# Design review: a minibinder for a DUF2199 domain-containing protein

The target is a DUF2199 domain-containing protein from Paludibaculum fermentans, and the sequence used here may be a single domain of it. The binder is a helical miniprotein of 71 residues.

Target sequence: MSFAADSPDMYANMSESDRETRAVIGSDQCIIDGKWFFLRGCLEIPLIGSREVFLWGLWAILHETDFDEISESWEEVGRQQLHGPFKGRLANSLSACYEDCLNLKLRIVLRPVGERPLFVLEETEHPLSLAQATGISEQAAVELAVKLLHCPY

Starting binder sequence: SVEDLSEEEIEEKVEEAAKLIKSGFPSDYFRAFRIVFGATDLNAKEIQQILQIGKKNERRFRRILRRVFRR

Structure prediction before any mutation:
């Protein structure tokens, strides 16, 4: 089961004209105003009693120098052992399922070339952080999937 | 603000941007974007138009870059 956001919220909330003149976006990277830098990654939630996960394909904002290091190592074999992890913050809201997700602190953990980074939330009392740390039941995962299918956005 | 570049700095940026665009990797496109953004007052749309030229015609791309970097 999975959900994916096509862009950071900051990009999605811009007008079409502003997107064209202020931003550049691809499948995995976004830059706004030459000063806000975003990467796409995977926030995985373990399913209790299973090897499977609930996969959130989301965006994180990070510091310019870290964005540069990741970009320069994009095709570097072994990069996951040589670079990072990097600090970032969640750049998407998940308000259909979880409140107050925007700007949650996380680590960006690189994976081998060809795989998106993992997003590991800082351990806090926030429900999404707890879900990642402890896992969720398969029934809870089904309930999330149902909410996402019935969200008229 | 954008500062004047020496001819040596211009050629370094042109060479780097051209190599990045030639690779065809999406991350290198973003790195080329940042080189042009940092060296000019062009907006995102204008820069992307120039980078698209670079995908098709390296000689024209290098010529355009030299012009925009000189101001």

The site on the target centres on strand residues Val24, Ile25, Gln29 and Ile31, with the loop residue Gly26 among them. On one side lies a largely acidic helical face carrying Glu64, Asp68, Ser71 and Glu72, followed by a loop with Trp74 and Glu75. Elsewhere along the rim are Glu20 to Ala23 and a loop containing Asp33 and Gly34. The binder meets this surface mainly with helix 2 and the start of helix 3.

Every structure and outcome here is a computer prediction, and nothing has been measured in a binding experiment. Each candidate is made from, and compared with, the baseline: the best design so far, initially the starting sequence.

## Arginine 34 to tyrosine

Swapping the binder's arginine 34 to tyrosine ranks far worse. In the baseline, this helix 2 residue lies against the target's Ile31, Phe37 and Glu64 and forms salt bridges with Glu64 and Asp68. The candidate yields no reliable complex, so its contacts cannot be read. Tyrosine could supply nonpolar surface, but it has no positive charge for the acidic helix, which is a likely reason for the loss.

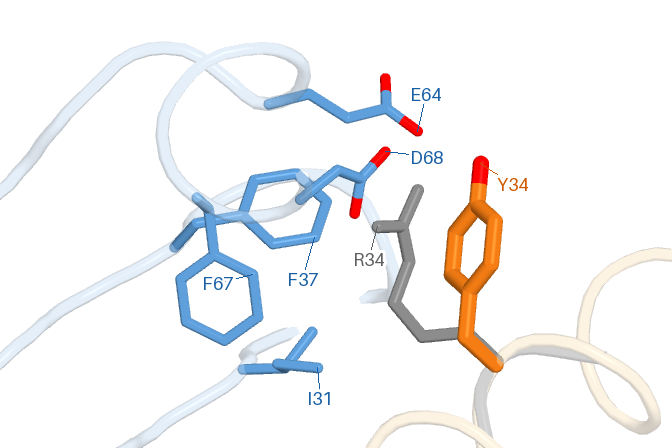
Arginine 34 to tyrosine, overlaid on the baseline pose near the target's Ile31, Phe37, Glu64 and Asp68, with the old side chain gray, the new one orange and target residues blue. These views use one predicted model apiece and draw its polar contacts as dashes; the text follows the consensus of the predictions, so the two can differ.

## Phenylalanine 30 to leucine

Changing phenylalanine 30 to leucine is predicted to weaken binding sharply. The binder's Phe30, also on helix 2, rests across the target's Val24, Ile25, Gly26, Gln29 and Ile31. Because glycine has no side chain, a flat ring can approach the backbone closely there. Leucine is hydrophobic too, but smaller and branched, and the model no longer places the binder with confidence. Shape appears to matter as well as hydrophobicity.

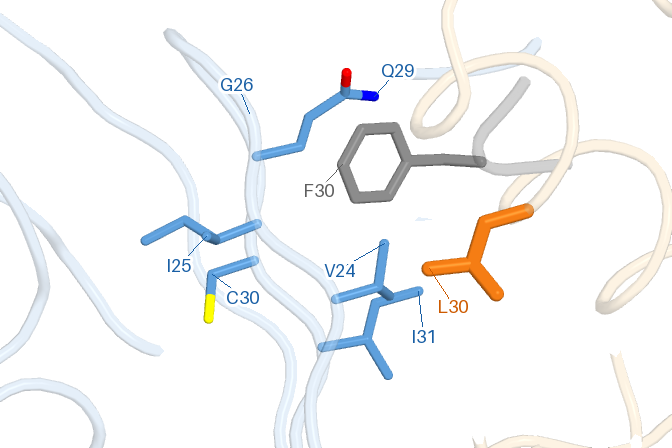
Phenylalanine 30 to leucine, overlaid on the baseline pose beside the target's Val24 to Gly26 and Gln29 to Ile31.

## Phenylalanine 25 to leucine and phenylalanine 30 to tryptophan

The candidate combining phenylalanine 25 to leucine with phenylalanine 30 to tryptophan underperforms badly in silico. The binder's Phe25 sits in a loop and touches the target's Glu75, while Phe30 covers the central strands. No dependable binding mode emerges after the swaps. Tryptophan may be too large for the central patch, and leucine may cover less of the edge, but the two effects cannot be separated.

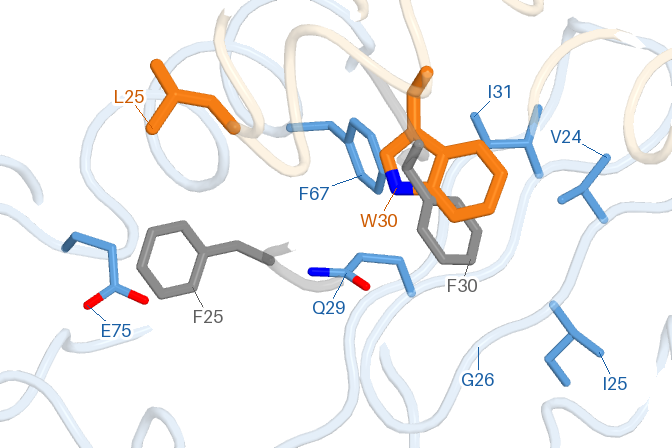
Phenylalanine 30 to tryptophan and phenylalanine 25 to leucine, with the target's Val24, Gly26, Ile31, Phe67 and Glu75.

## Arginine 34 to glutamine and alanine 44 to lysine

For arginine 34 to glutamine together with alanine 44 to lysine, the predicted effect is strongly negative. Glutamine is polar but neutral, so it cannot reproduce the salt bridges to the target's Glu64 and Asp68. The binder's Ala44, on helix 3, nestles against the target's Thr21, Arg22 and Ala23 and makes a backbone-to-backbone hydrogen bond with Thr21. A long lysine could crowd that close approach. The candidate's placement is uncertain, and either swap could be responsible.

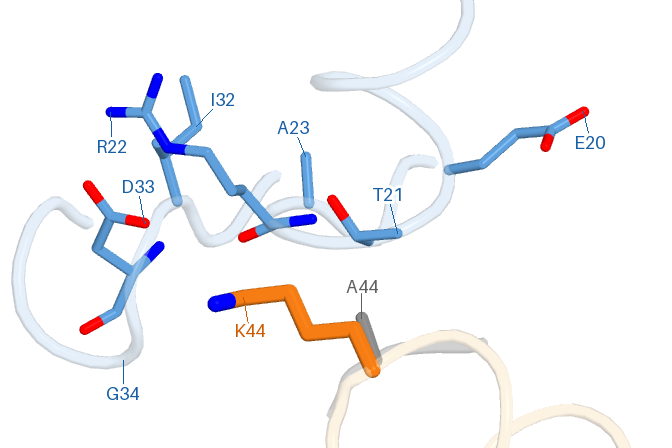
Alanine 44 to lysine, overlaid on the baseline pose near the target's Glu20 to Ala23 and Ile32 to Gly34.

## Serine 27 to histidine and lysine 45 to arginine

Pairing serine 27 to histidine with lysine 45 to arginine ranks well below the baseline. The binder's Ser27, on helix 2, touches the target's Trp74, and its Lys45, on helix 3, shares a backbone hydrogen bond with the target's Glu20. Arginine preserves the charge, whereas histidine puts a ring where there was very little bulk. That makes position 27 the more natural suspect, though with paired swaps and no trustworthy complex this remains a guess.

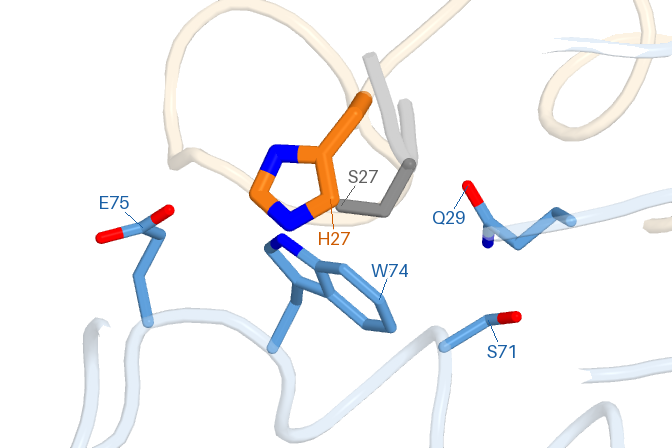
Serine 27 to histidine, overlaid on the baseline pose beside the target's Gln29, Ser71, Trp74 and Glu75.

## Phenylalanine 30 to tyrosine

On its own, phenylalanine 30 to tyrosine ranks far worse. The swap adds only a hydroxyl to the ring that covers the target's Val24, Gly26 and Ile31, yet the prediction cannot settle on a complex. The hydroxyl may lack room or a hydrogen-bond partner. Taken with leucine, this suggests a patch closely matched to phenylalanine.

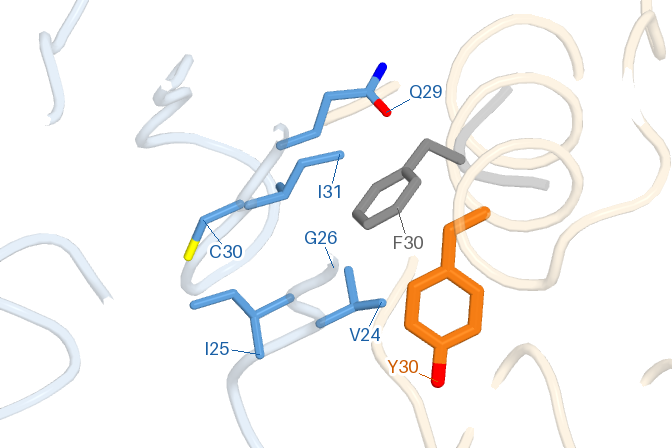
Phenylalanine 30 to tyrosine, overlaid on the baseline pose with the target's Val24 to Gly26 and Gln29 to Ile31.

## Phenylalanine 30 to valine and glutamine 48 to tryptophan

Making phenylalanine 30 to valine alongside glutamine 48 to tryptophan is predicted to weaken binding greatly. In the baseline, both binder residues touch the target's Val24, with Gln48 reaching it from helix 3. Valine would probably leave much of the central patch uncovered, while tryptophan adds considerable bulk nearby. The resulting model is too uncertain to show which matters more.

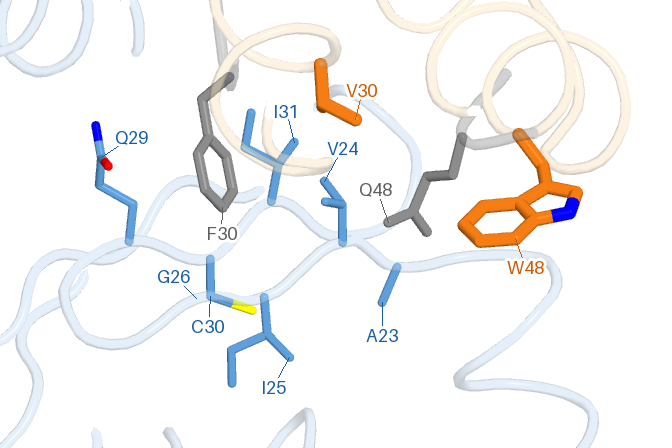
Phenylalanine 30 to valine and glutamine 48 to tryptophan, overlaid on the baseline pose around the target's Ala23 to Gly26 and Gln29 to Ile31.

## Glutamine 48 to tyrosine

The single swap of glutamine 48 to tyrosine underperforms by a wide margin in silico. The binder's flexible amide beside the target's Val24 becomes a rigid ring, and no credible docking is found. This spot may favor a slim polar side chain over an aromatic one, which would also fit the tryptophan candidate.

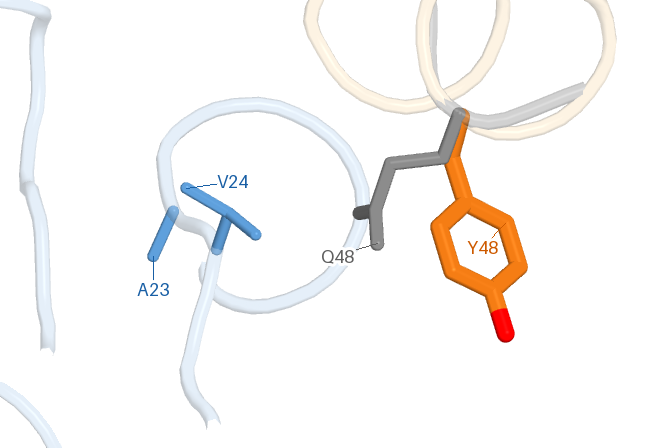
Glutamine 48 to tyrosine, overlaid on the baseline pose next to the target's Ala23 and Val24.

## Phenylalanine 37 to tyrosine

With phenylalanine 37 to tyrosine, the design ranks far better. The binder's Phe37, on helix 2, lies against the target's Gly34. Tyrosine keeps that contact and adds a hydrogen bond to the backbone of the target's Asp33. Elsewhere, the binder's Lys45 gains a salt bridge with the target's Glu20.

The likely benefit is that the hydroxyl finds a partner in the loop while the ring stays in place. The same chemical change can therefore have opposite effects at binder positions 30 and 37. This candidate becomes the baseline.

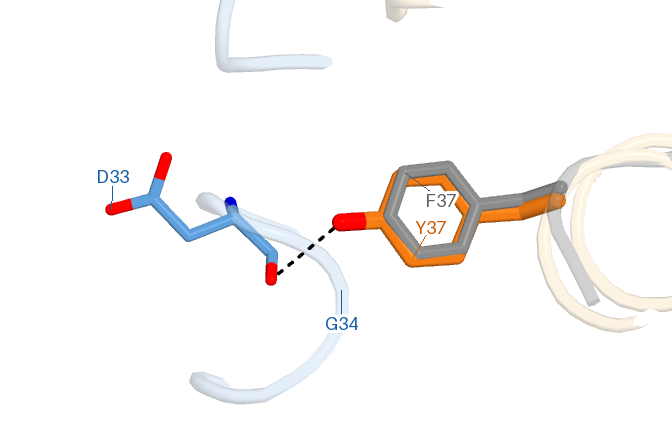
Phenylalanine 37 to tyrosine beside the target's Asp33 and Gly34.

## Valine 36 to isoleucine and arginine 60 to glutamate

The predicted effect of valine 36 to isoleucine plus arginine 60 to glutamate is positive. These binder positions lie on helices 2 and 4, and neither makes lasting contact with the target before or after. The only interface change is that the binder's Ala44 loses its packing against the target's Thr21, so the contacts do not explain the gain. An effect within the binder's own fold is possible. Both swaps are carried forward, with neither credited alone.

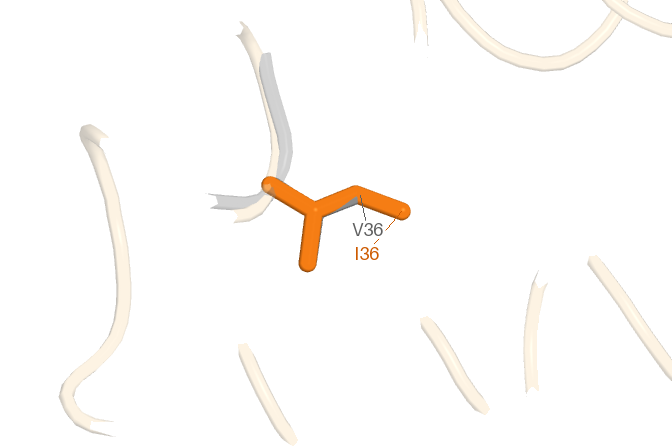
Valine 36 to isoleucine, with no target residue close enough to be drawn.

## Glutamate 8 to aspartate and arginine 31 to lysine

Combining glutamate 8 to aspartate with arginine 31 to lysine ranks worse. Binder position 8, on helix 1, stays clear of the target. On helix 2, Arg31 lies against the target's Ser71 and Glu72. Lysine retains both contacts and adds a hydrogen bond to the Ser71 backbone and a salt bridge with Glu72. The binder's Phe30 also reaches the target's Cys30, and Ala44 again touches Thr21.

These gains do not account for the decline. Aspartate is less favorable in helices than glutamate, so the cost could lie away from the interface. Neither swap is kept.

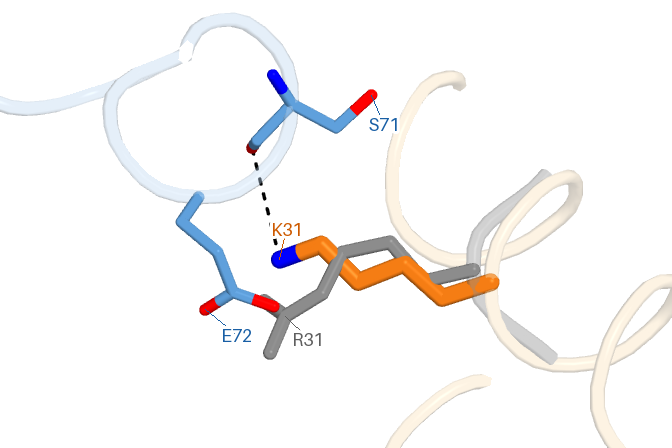
Arginine 31 to lysine with the target's Ser71 and Glu72.

## Phenylalanine 33 to tryptophan

Replacing phenylalanine 33 with tryptophan is predicted to weaken binding. The binder's Phe33, on helix 2, touches the target's Val24, and the larger ring extends to Ile31 as well. The binder's Ala44 regains contact with Thr21, but its Gln48 loses a hydrogen bond that the baseline makes to the backbone of the target's Ala23. The extra bulk may disturb this neighboring interaction enough to outweigh the added coverage. The baseline stands.

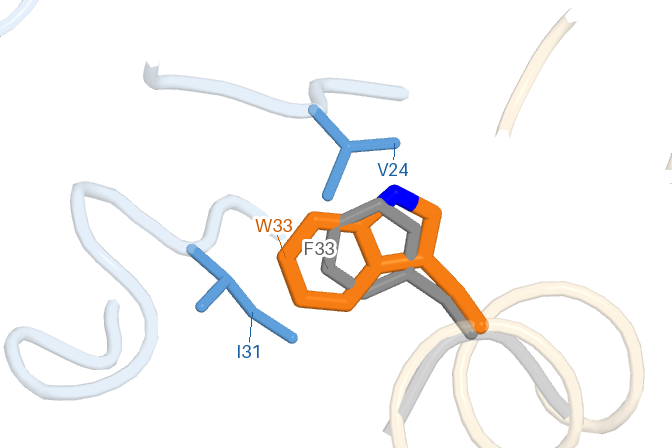
Phenylalanine 33 to tryptophan against the target's Val24 and Ile31.

## Arginine 34 to methionine

Arginine 34 to methionine underperforms severely in silico. Methionine is long and flexible enough to mimic the part of the binder's arginine that lies along the target's Ile31 and Phe37, but it offers no charge to Glu64 and Asp68. Even on the improved baseline, no convincing complex forms. Tyrosine, glutamine and methionine all remove the positive charge, which points to the salt bridges as an anchor.

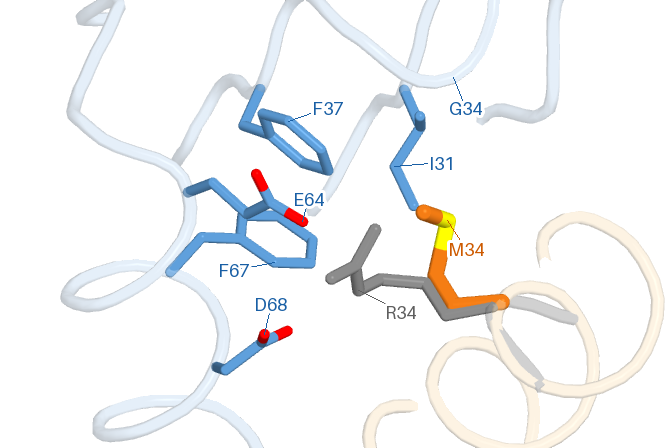
Arginine 34 to methionine, overlaid on the baseline pose among the target's Ile31, Phe37, Glu64, Phe67 and Asp68.

## Serine 27 to lysine

Swapping serine 27 to lysine has a large negative predicted effect. The lysine still touches the target's Trp74, but gains no salt bridge despite the acidic residues nearby. Although the binder's Ala44 recovers its Thr21 contact, its Arg31 comes away from the target's Ser71 and Glu72. A longer side chain at position 27 may displace Arg31, one helical turn along. A need for small size would also fit the histidine candidate.

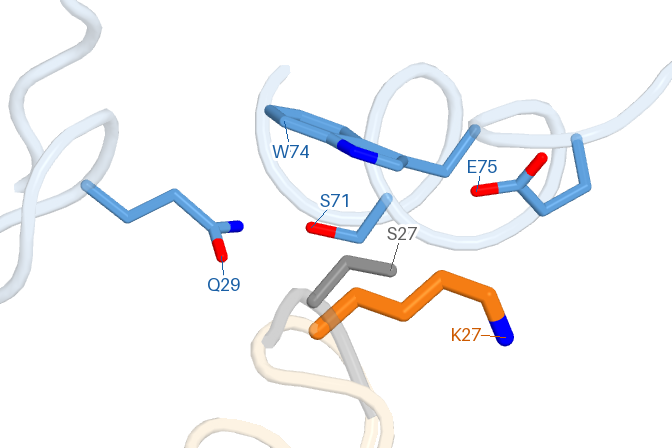
Serine 27 to lysine near the target's Gln29, Ser71, Trp74 and Glu75.

## Phenylalanine 33 to tyrosine

The candidate with phenylalanine 33 to tyrosine outperforms the baseline in silico. Like tryptophan, tyrosine keeps the contact with the target's Val24 and reaches Ile31, and the binder's Ala44 returns to Thr21. This time, the hydrogen bond from the binder's Gln48 to the target's Ala23 survives. The hydroxyl shows no hydrogen bond to the target, so the benefit plausibly comes from added reach with modest bulk. Tyr33 joins the baseline.

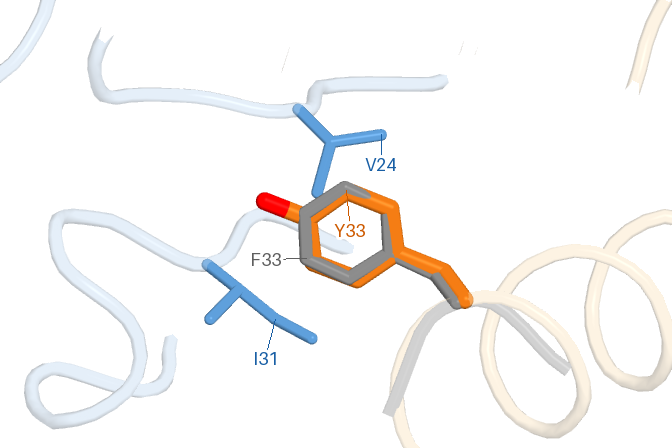
Phenylalanine 33 to tyrosine against the target's Val24 and Ile31.

## Phenylalanine 25 to methionine and alanine 44 to threonine

Together, phenylalanine 25 to methionine and alanine 44 to threonine rank worse. Methionine preserves the contact with the target's Glu75. Threonine still touches the target's Arg22 and Ala23, but loses both the packing and the backbone hydrogen bond with Thr21. The binder's Lys45 loses its backbone bond to Glu20, its Asn43 leaves Thr21, and its Arg34 no longer lies against Glu64.

New contacts from the binder's Phe30 to the target's Phe67, and from Lys45 to Thr21, evidently do not compensate. The pattern suggests that branched threonine pushes the backbones apart, although methionine's share is unresolved. Both swaps are dropped.

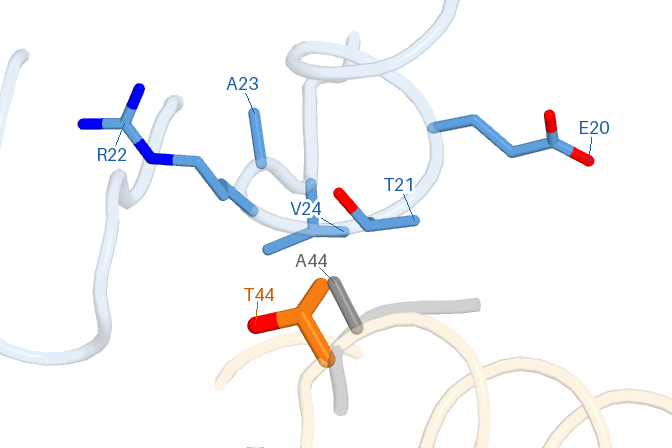
Alanine 44 to threonine beside the target's Glu20 to Val24.

## Arginine 31 to glutamine and tyrosine 33 to phenylalanine

Arginine 31 to glutamine, with tyrosine 33 to phenylalanine, is predicted to weaken binding substantially. Glutamine stays against the target's Ser71 and hydrogen-bonds to Asp68, but gives up Glu72. Phenylalanine keeps Val24 and loses Ile31, while the binder's Ser27 gains packing against Ser71. The reversal at position 33 undoes an earlier gain, and removing a positive charge beside the acidic helix probably adds to the cost. The baseline is unchanged.

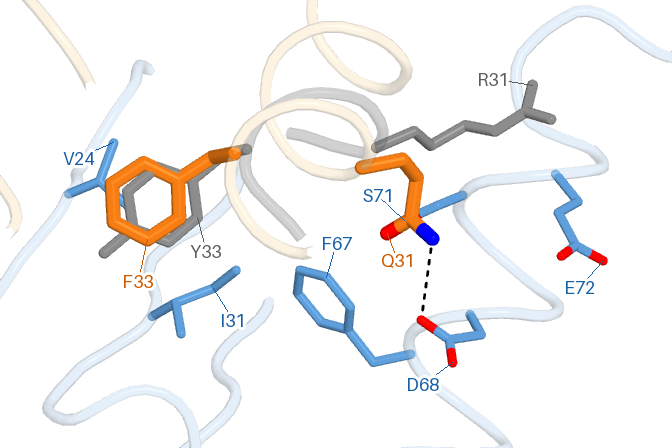
Arginine 31 to glutamine and tyrosine 33 to phenylalanine, with the target's Val24, Ile31, Asp68, Ser71 and Glu72.

## The resulting design

The best design carries phenylalanine 33 to tyrosine, valine 36 to isoleucine, phenylalanine 37 to tyrosine and arginine 60 to glutamate. It ranks far better than the start, and its interface is predicted with confidence.

Final binder sequence: SVEDLSEEEIEEKVEEAAKLIKSGFPSDYFRAYRIIYGATDLNAKEIQQILQIGKKNEREFRRILRRVFRR

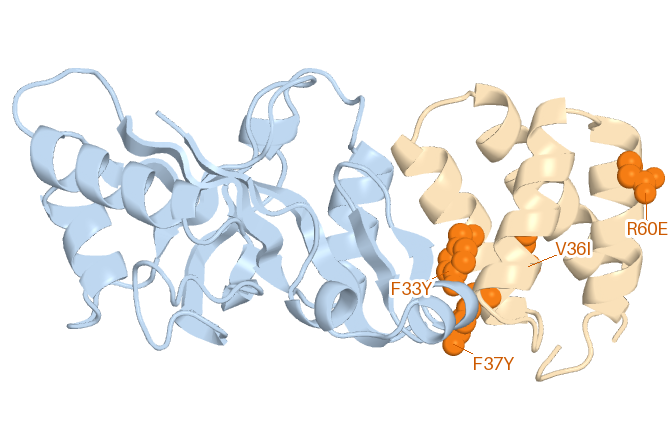
The whole final complex, with the target pale blue, the binder pale orange and the side chains that differ from the start shown as orange spheres.

## What this target wants from a binder

The predictions favor an interface carried by binder helix 2. Position 30 prefers phenylalanine over the target's central strands, and position 34 prefers arginine, spanning Ile31 and Phe37 and pairing with Glu64 and Asp68. Tyrosine suits position 33, where it covers the target's Val24 and Ile31, and position 37, where it hydrogen-bonds to the Asp33 backbone.

Around that core, the models favor a small residue at binder position 27 and, less certainly, arginine at 31. On helix 3, they favor Ala44 and Lys45 holding close to the target's Thr21 and Glu20, with Gln48 bonding to the Ala23 backbone. The binder's Ile36 and Glu60 are supported only as a pair.

The predictions argue against neutralizing binder position 34, reshaping the ring at 30, placing tryptophan at 33 or adding bulk at 27, 48 and probably 44. Extra contacts alone are a poor guide, and the favored swaps at the interface extend a ring slightly while preserving the interactions around it.